Target, bacterial ribosome-binding factor A: MDYNRSDRVGDLLLELVSQLLMKEVSDPRIGAITLTGAEVSKDLRHAKIYFSILEGSEKKTQVASGLKSATGFIRGRVAKDLKLRFVPTIEFIYDETEDRARRIEDLLKQADVKKTT

Starting minibinder, 92 residues: SMAAVNAAFDIMEEAIEDADEGATKEDILDEIFDRLEEQYPELGEAFKDMLKATKKELKSALRENGESMYSLSIKLAKKLGKNSAFDAAVNQ

In silico complex, binder last:
């Protein structure tokens, strides 16, 4: 029912950070990523921003490093654009959903292989 | 939430790992939904109705549209991740 303030800030962060990464951050380590969601603490002091990588998890460490180095710039722009009393900490977390779905497929293939012998 | 998504995947993986020899993909879907009902009995009739409808949808997608278990597992995990009762139960 209630669309609380932390959810609203999360949606705003997701939109703003997506735009910043696309238009203003040129770190080659980041590459083609998609922000898949944001979770903001109830006190609005901490944000987790989830990302996926278009070409899969192989570049996970490289992308995470690029995002970490860009975090200060991103927080500065968040402070300016959202006019928050407290700028939340931002942690970029790799979204494992597609990897876990691939593991489901792999587990099924293992069972099929055992059955066909 | 991501916690709810991960809990859904945990149940799916356990169902596959525990599957009997000769189990079909439809058998595994049945087991996944049985485990969801079994592990979260307190979530009430609305949750059970959602599970029933979702199971029907996924079985149809598997049988009629040839959708992969990759795609179906993402659909299930996202639906559960957006379910407020399940999300609350997982996060306590």
């Amino acid at each position: 029912m209630d669309y609380n303030r932390s959810d609203r800030v999360g949606d705003l962060l997701l939109e703003l950070v997506s735009q910043l990464l696309m238009k203003e951050v040129s770190d080659p380590r980041i590459g083609a990523i998609t922000l898949t969601g944001a979770e903001v603490s109830k006190d609005l002091r901490h944000a987790k921003i989830y990302f996926s990588i278009l070409e899969g998890s192989e570049k996970k460490t490289q992308v995470a490093s690029g995002l970490k180095s860009a975090t200060g710039f991103i927080r500065g722009r968040v402070a300016k654009d959202l006019k928050l009393r407290f700028v939340p900490t931002i942690e970029f977390i790799y979204d494992e959903t597609e990897d876990r779905a691939r593991r489901i497929e792999d587990l099924l293939k293992q069972a099929d292989v055992k059955k066909t012998t | 939430s991501m916690a709810a998504v991960n809990a859904a995947f945990d149940i799916m993986e356990e169902a596959i790992e525990d599957a009997d020899e000769g189990a079909t993909k439809e058998d595994i879907l049945d087991e996944i939904f049985d485990r969801l009902e079994e592990q979260y009995p307190e979530l009430g009739e609305a949750f059970k109705d959602m599970l029933k409808a979702t199971k029907k949808e996924l079985k149809s997608a598997l049988r009629e549209n040839g959708e992969s278990m990759y795609s179906l597992s993402i659909k299930l995990a996202k639906k559960l991740g957006k379910n407020s009762a399940f999300d609350a139960a997982v996060n306590q």

The site centred on the target helix running from E96 to A111, flanked by D95, the strand residues E39 and Y50, and a tail from V113 to T116. The binder met it mainly through helices 1 and 4. All structures and binding effects here came from computation, not experiment.

## Variant 1

The binder edits S1K, E13F, Y70V and I74Q were together predicted to be very harmful. F13 lay against the target helix but gave up E13's salt bridges to target R100 and R103. V70 no longer reached target E98 or R102, and Q74 lost T97.

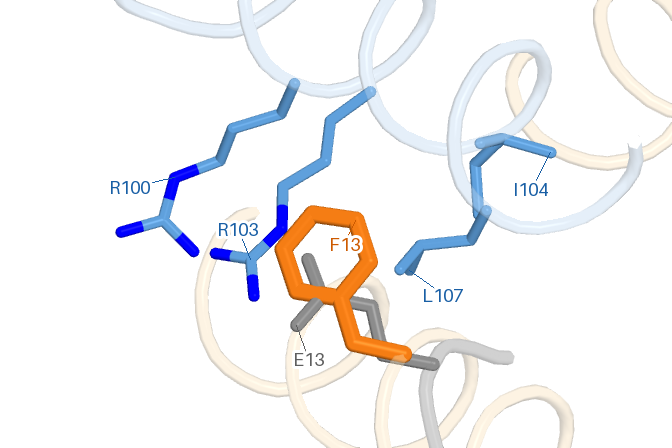
E13F near target R100, R103, I104 and L107, with the old side chain gray, the new one orange and target residues blue. The close-ups each come from a single predicted structure, whose polar contacts are dashed; only those that persist from model to model count as bonds in the text.

## Variant 2

V5R, N6L, E21K and A23L were predicted to be helpful. In helix 1, V5 had only grazed target T97, whereas R5 packed against it, hydrogen-bonded to it and formed a salt bridge with D95. The other edits changed no contacts, making arginine the likeliest contributor, though it was not tested alone. This variant became the parent.

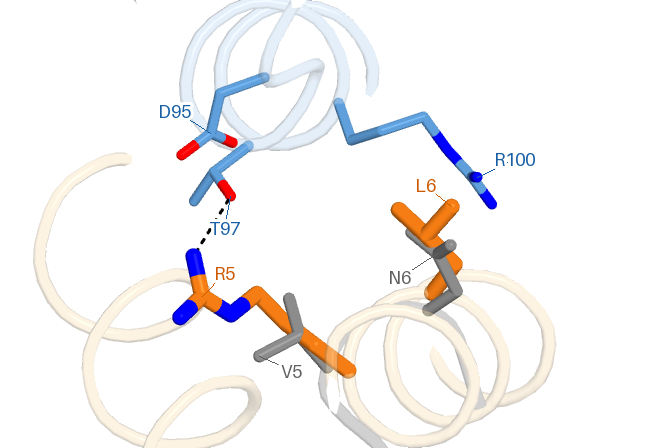
V5R and N6L beside target D95, T97 and R100.

## Variant 3

The pair D10L and I16V was predicted to be harmful. Leucine could not keep D10's salt bridge to target R100. The shorter valine still touched target L107 and L108 but lost I104, probably leaving this hydrophobic patch less well covered.

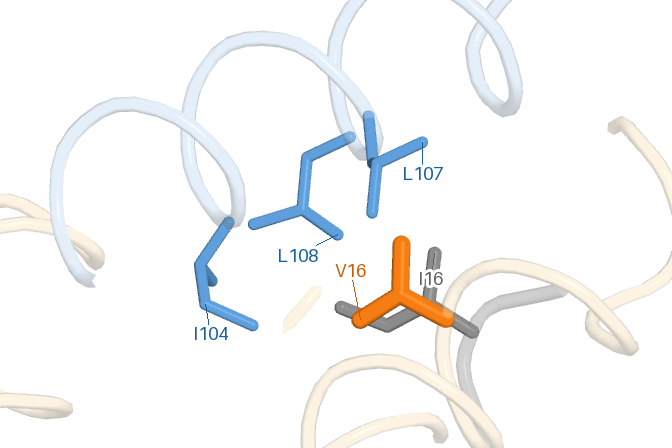
I16V with target I104, L107 and L108.

## Variant 4

D10E with I16K was also predicted to be harmful. Despite keeping the charge, E10 lost the salt bridge to target R100. K16 hydrogen-bonded to the target's L107 backbone but left I104 and brought a charge to a nonpolar surface. Binder E13 and E17 also lost their packing against L107.

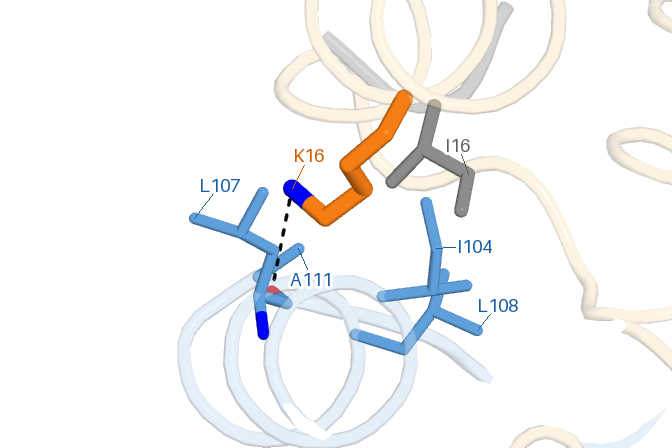
I16K with target I104, L107, L108 and A111.

## Variant 5

Combining D10E, M69L, S73M and I74P was predicted to be very harmful. L69 and M73 kept contact with target L108 and I104, respectively, but P74 lost most of the isoleucine's packing and may have distorted helix 4. The binder also lost the D10 salt bridge and R5's polar bonds to target D95 and T97.

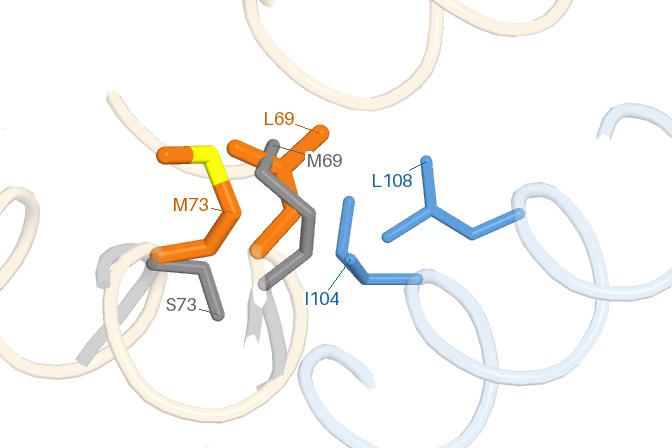
M69L and S73M near target I104 and L108, with the old binder laid onto the new pose.

## Variant 6

L6R, E13R, E17M and K21I were predicted to be harmful as a set. R6 placed a positive charge beside target R100, R13 forfeited the salt bridges to R100 and R103, and M17 lost L107. Added positive charge probably suited this arginine-bearing face poorly.

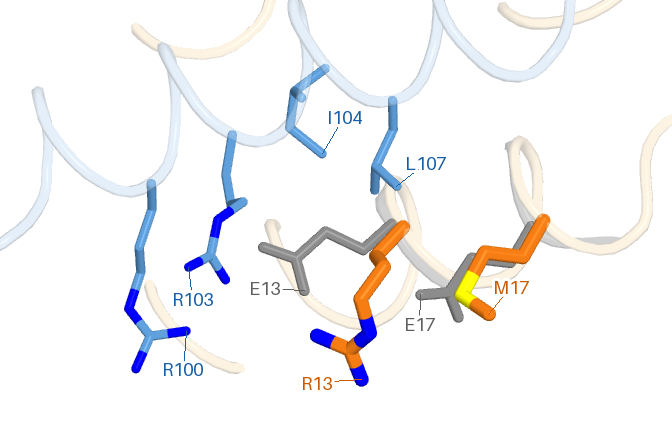
E13R and E17M near target R100, R103, I104 and L107.

## Variant 7

E13W and Y70I were predicted to be harmful. Tryptophan packed broadly and hydrogen-bonded to the target's R100 backbone, but could not pair with the arginines' charges, and binder F9 lost target I104. In helix 4, I70 lost target E98 and the backbone hydrogen bond to E105.

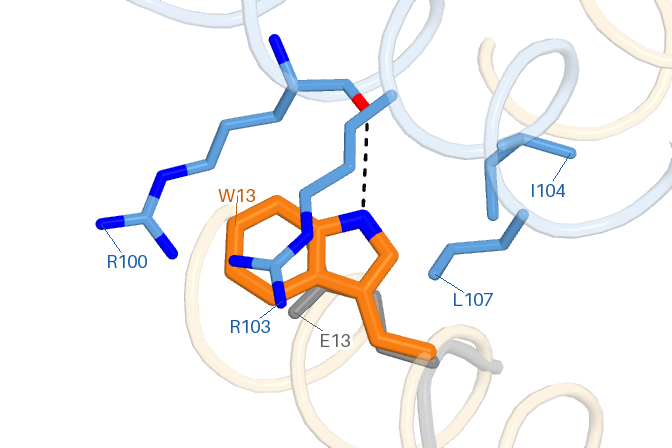
E13W against target R100, R103, I104 and L107.

## Variant 8

Together, L6W and I74R were predicted to be harmful. W6 added packing against target E96, T97 and R100, while R74 traded T97 for a salt bridge with E98. These mostly added contacts did not explain the outcome.

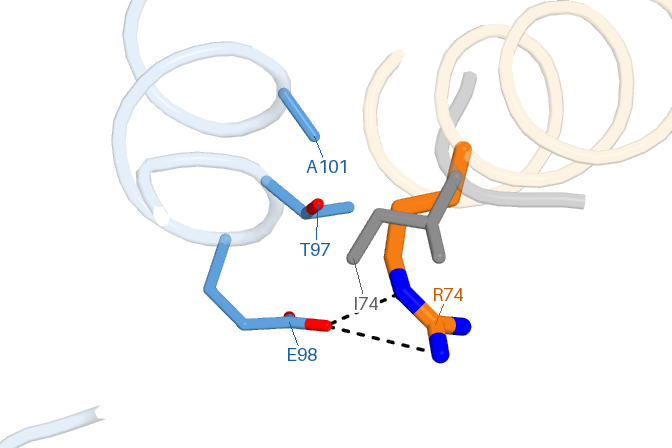
I74R with target T97, E98 and A101.

## Variant 9

K25E and F33A, both in helix 2, were predicted to be helpful. Neither old residue had steadily touched the target. E25 made a backbone-to-backbone hydrogen bond with target K114 and packed against K115, so an acid may have suited this lysine-rich tail better. A33 made no contact, though an indirect effect remained possible.

Elsewhere, binder M12 reached target I104 and binder E26 reached T116, while Y70 lost its backbone hydrogen bond to target E105. This variant became the parent.

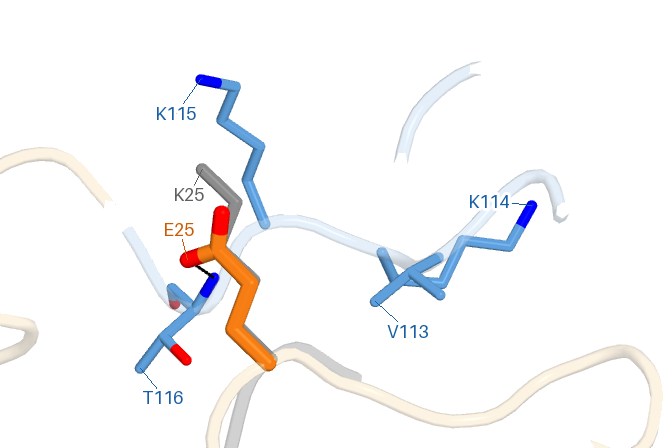
K25E beside target V113, K114, K115 and T116.

## Variant 10

M12W, L23R, Y70N and I74T were predicted to be very harmful. No reliable binding arrangement emerged, so new contacts could not be read. In the parent, M12 touched target I104, L23 bonded to the K114 backbone, and Y70 and I74 flanked A101. Smaller polar residues at 70 and 74 plausibly removed needed packing.

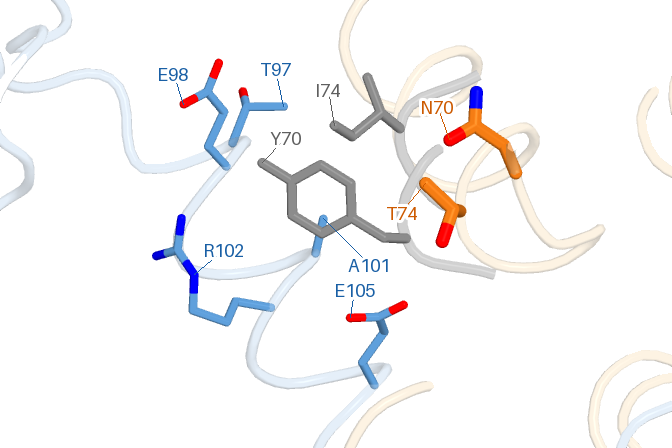
Y70N and I74T near target T97, E98, A101, R102 and E105, with the variant laid onto the parent's pose.

## Variant 11

The set M2E, L6R, E13D and E25M was predicted to be very harmful. The binder could not be placed with confidence. E2 put an acid where methionine had rested on target Y50 and D95, and the shorter D13 may have fallen short of R100 and R103.

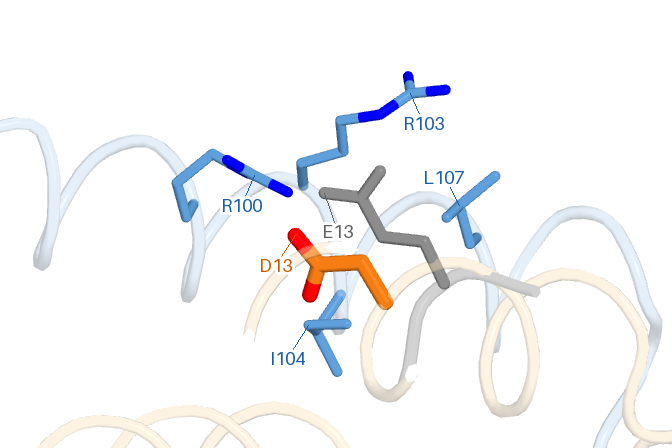
E13D near target R100, R103, I104 and L107, with the variant laid onto the parent's pose.

## Variant 12

F9Y, E13M, E17A and E25P were likewise predicted to be very harmful, leaving the binding geometry uncertain. The edits removed acids that had paired with target R100 and R103 and added a hydroxyl to the ring beside A101 and I104. Proline also removed a backbone hydrogen-bond donor near the target's tail.

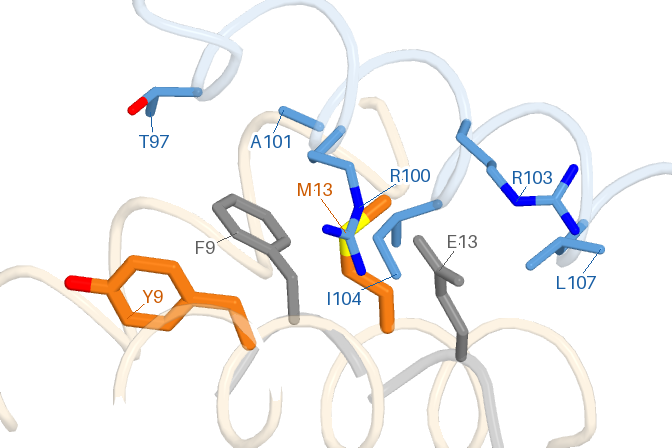
E13M and F9Y near target T97, R100, A101, R103, I104 and L107, with the variant laid onto the parent's pose.

## Variant 13

M2K, E17R, I28E and Y70F were predicted to be very harmful in combination. Again, no trustworthy placement was found. R17 reversed a charge that had paired with target R103, while E28 put an acid where isoleucine had covered L108 and V113. Either could have contributed, as could replacing M2 or Y70.

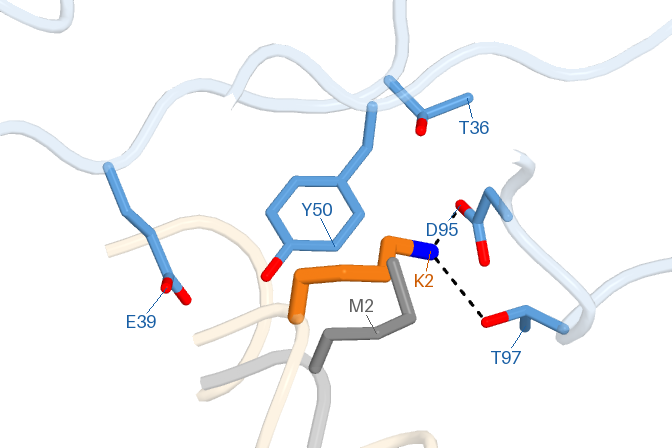
M2K with target T36, E39, Y50, D95 and T97.

## Variant 14

D10E, L23A, S68N and M69L were predicted to be harmful. A23 kept the backbone bond to target K114 and L69 stayed on L108, but E10 again failed to pair with R100. Binder M12 and I28 also lost their hydrophobic contacts with target I104 and L108, respectively.

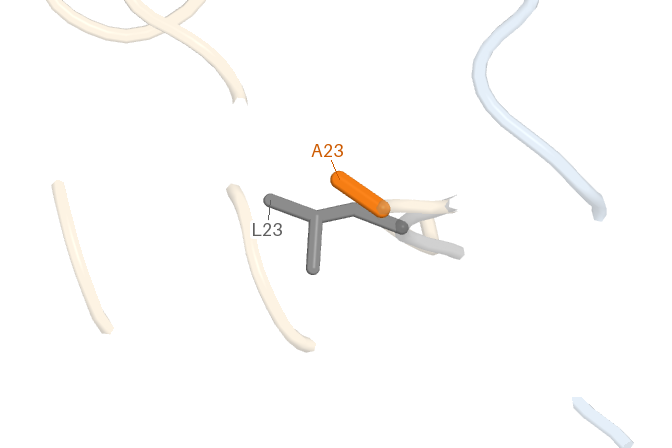
L23A, with no target residue close enough to be drawn.

## Variant 15

R5M with E26K was predicted to be harmful. Methionine lost the arginine's bonds to target D95 and T97, and K26 no longer touched T116. The result fitted a useful role for R5, although the two edits could not be separated.

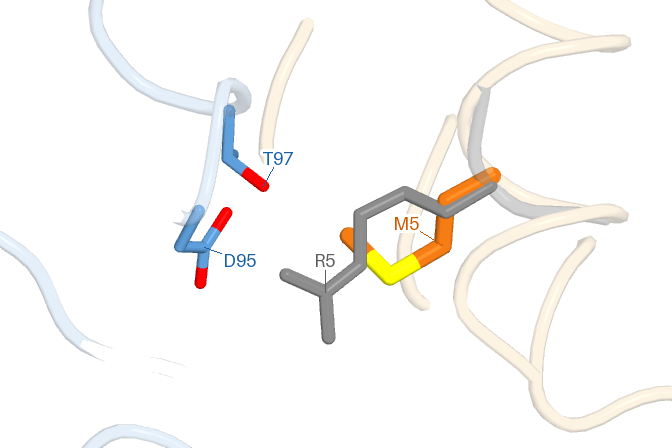
R5M beside target D95 and T97.

## Variant 16

L62P and Y70F were predicted to be very harmful. The binder shifted, moving the ring at 70 from target E98, A101, R102 and E105 onto I104 and L108, where binder S73 and M69 lost their contacts. Proline may have disrupted helix 3, so the missing hydroxyl could not be blamed alone.

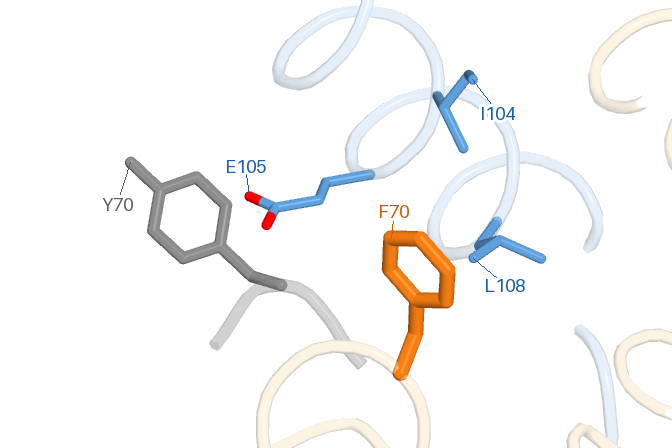
Y70F near target I104, E105 and L108, with the old binder laid onto the new pose.

## The resulting design

Variant 9 was the best overall, carrying V5R, N6L, E21K, A23L, K25E and F33A. It was predicted to be far better than the start, with a confidently modelled interface.

Final sequence: SMAARLAAFDIMEEAIEDADKGLTEEDILDEIADRLEEQYPELGEAFKDMLKATKKELKSALRENGESMYSLSIKLAKKLGKNSAFDAAVNQ

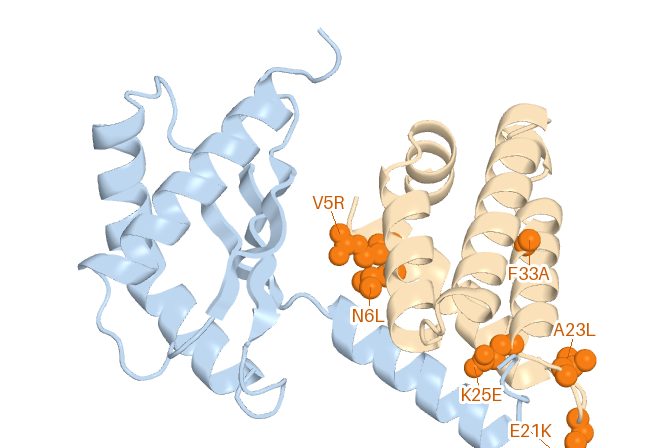
The final complex, with the target pale blue, the binder pale orange and side chains that differ from the start as orange spheres.

## What the target wanted

Every variant combined edits, so preferences at single positions remained inferences. The predictions favored nonpolar cover along the target helix, with binder F9, M12, I16, I28 and M69 over target A101, I104, L107 and L108. Binder Y70 and I74 supplied an aromatic ring and a branched hydrophobe around A101, small S73 sat against I104, and M2 rested on Y50.

Around this core, they favored matched charges: binder R5 for target D95, and D10, E13 and E17 for R100 and R103. Length seemed to matter, since glutamate at 10 never kept aspartate's salt bridge. Binder L23 and E25 held the target's tail through backbone bonds, with the acids at 25 and 26 lying against K115 and T116.

The predictions argued against trading helix 1's acids for bulk or positive charge, putting smaller or charged residues at the hydrophobic contacts, and introducing proline into the binder's helices.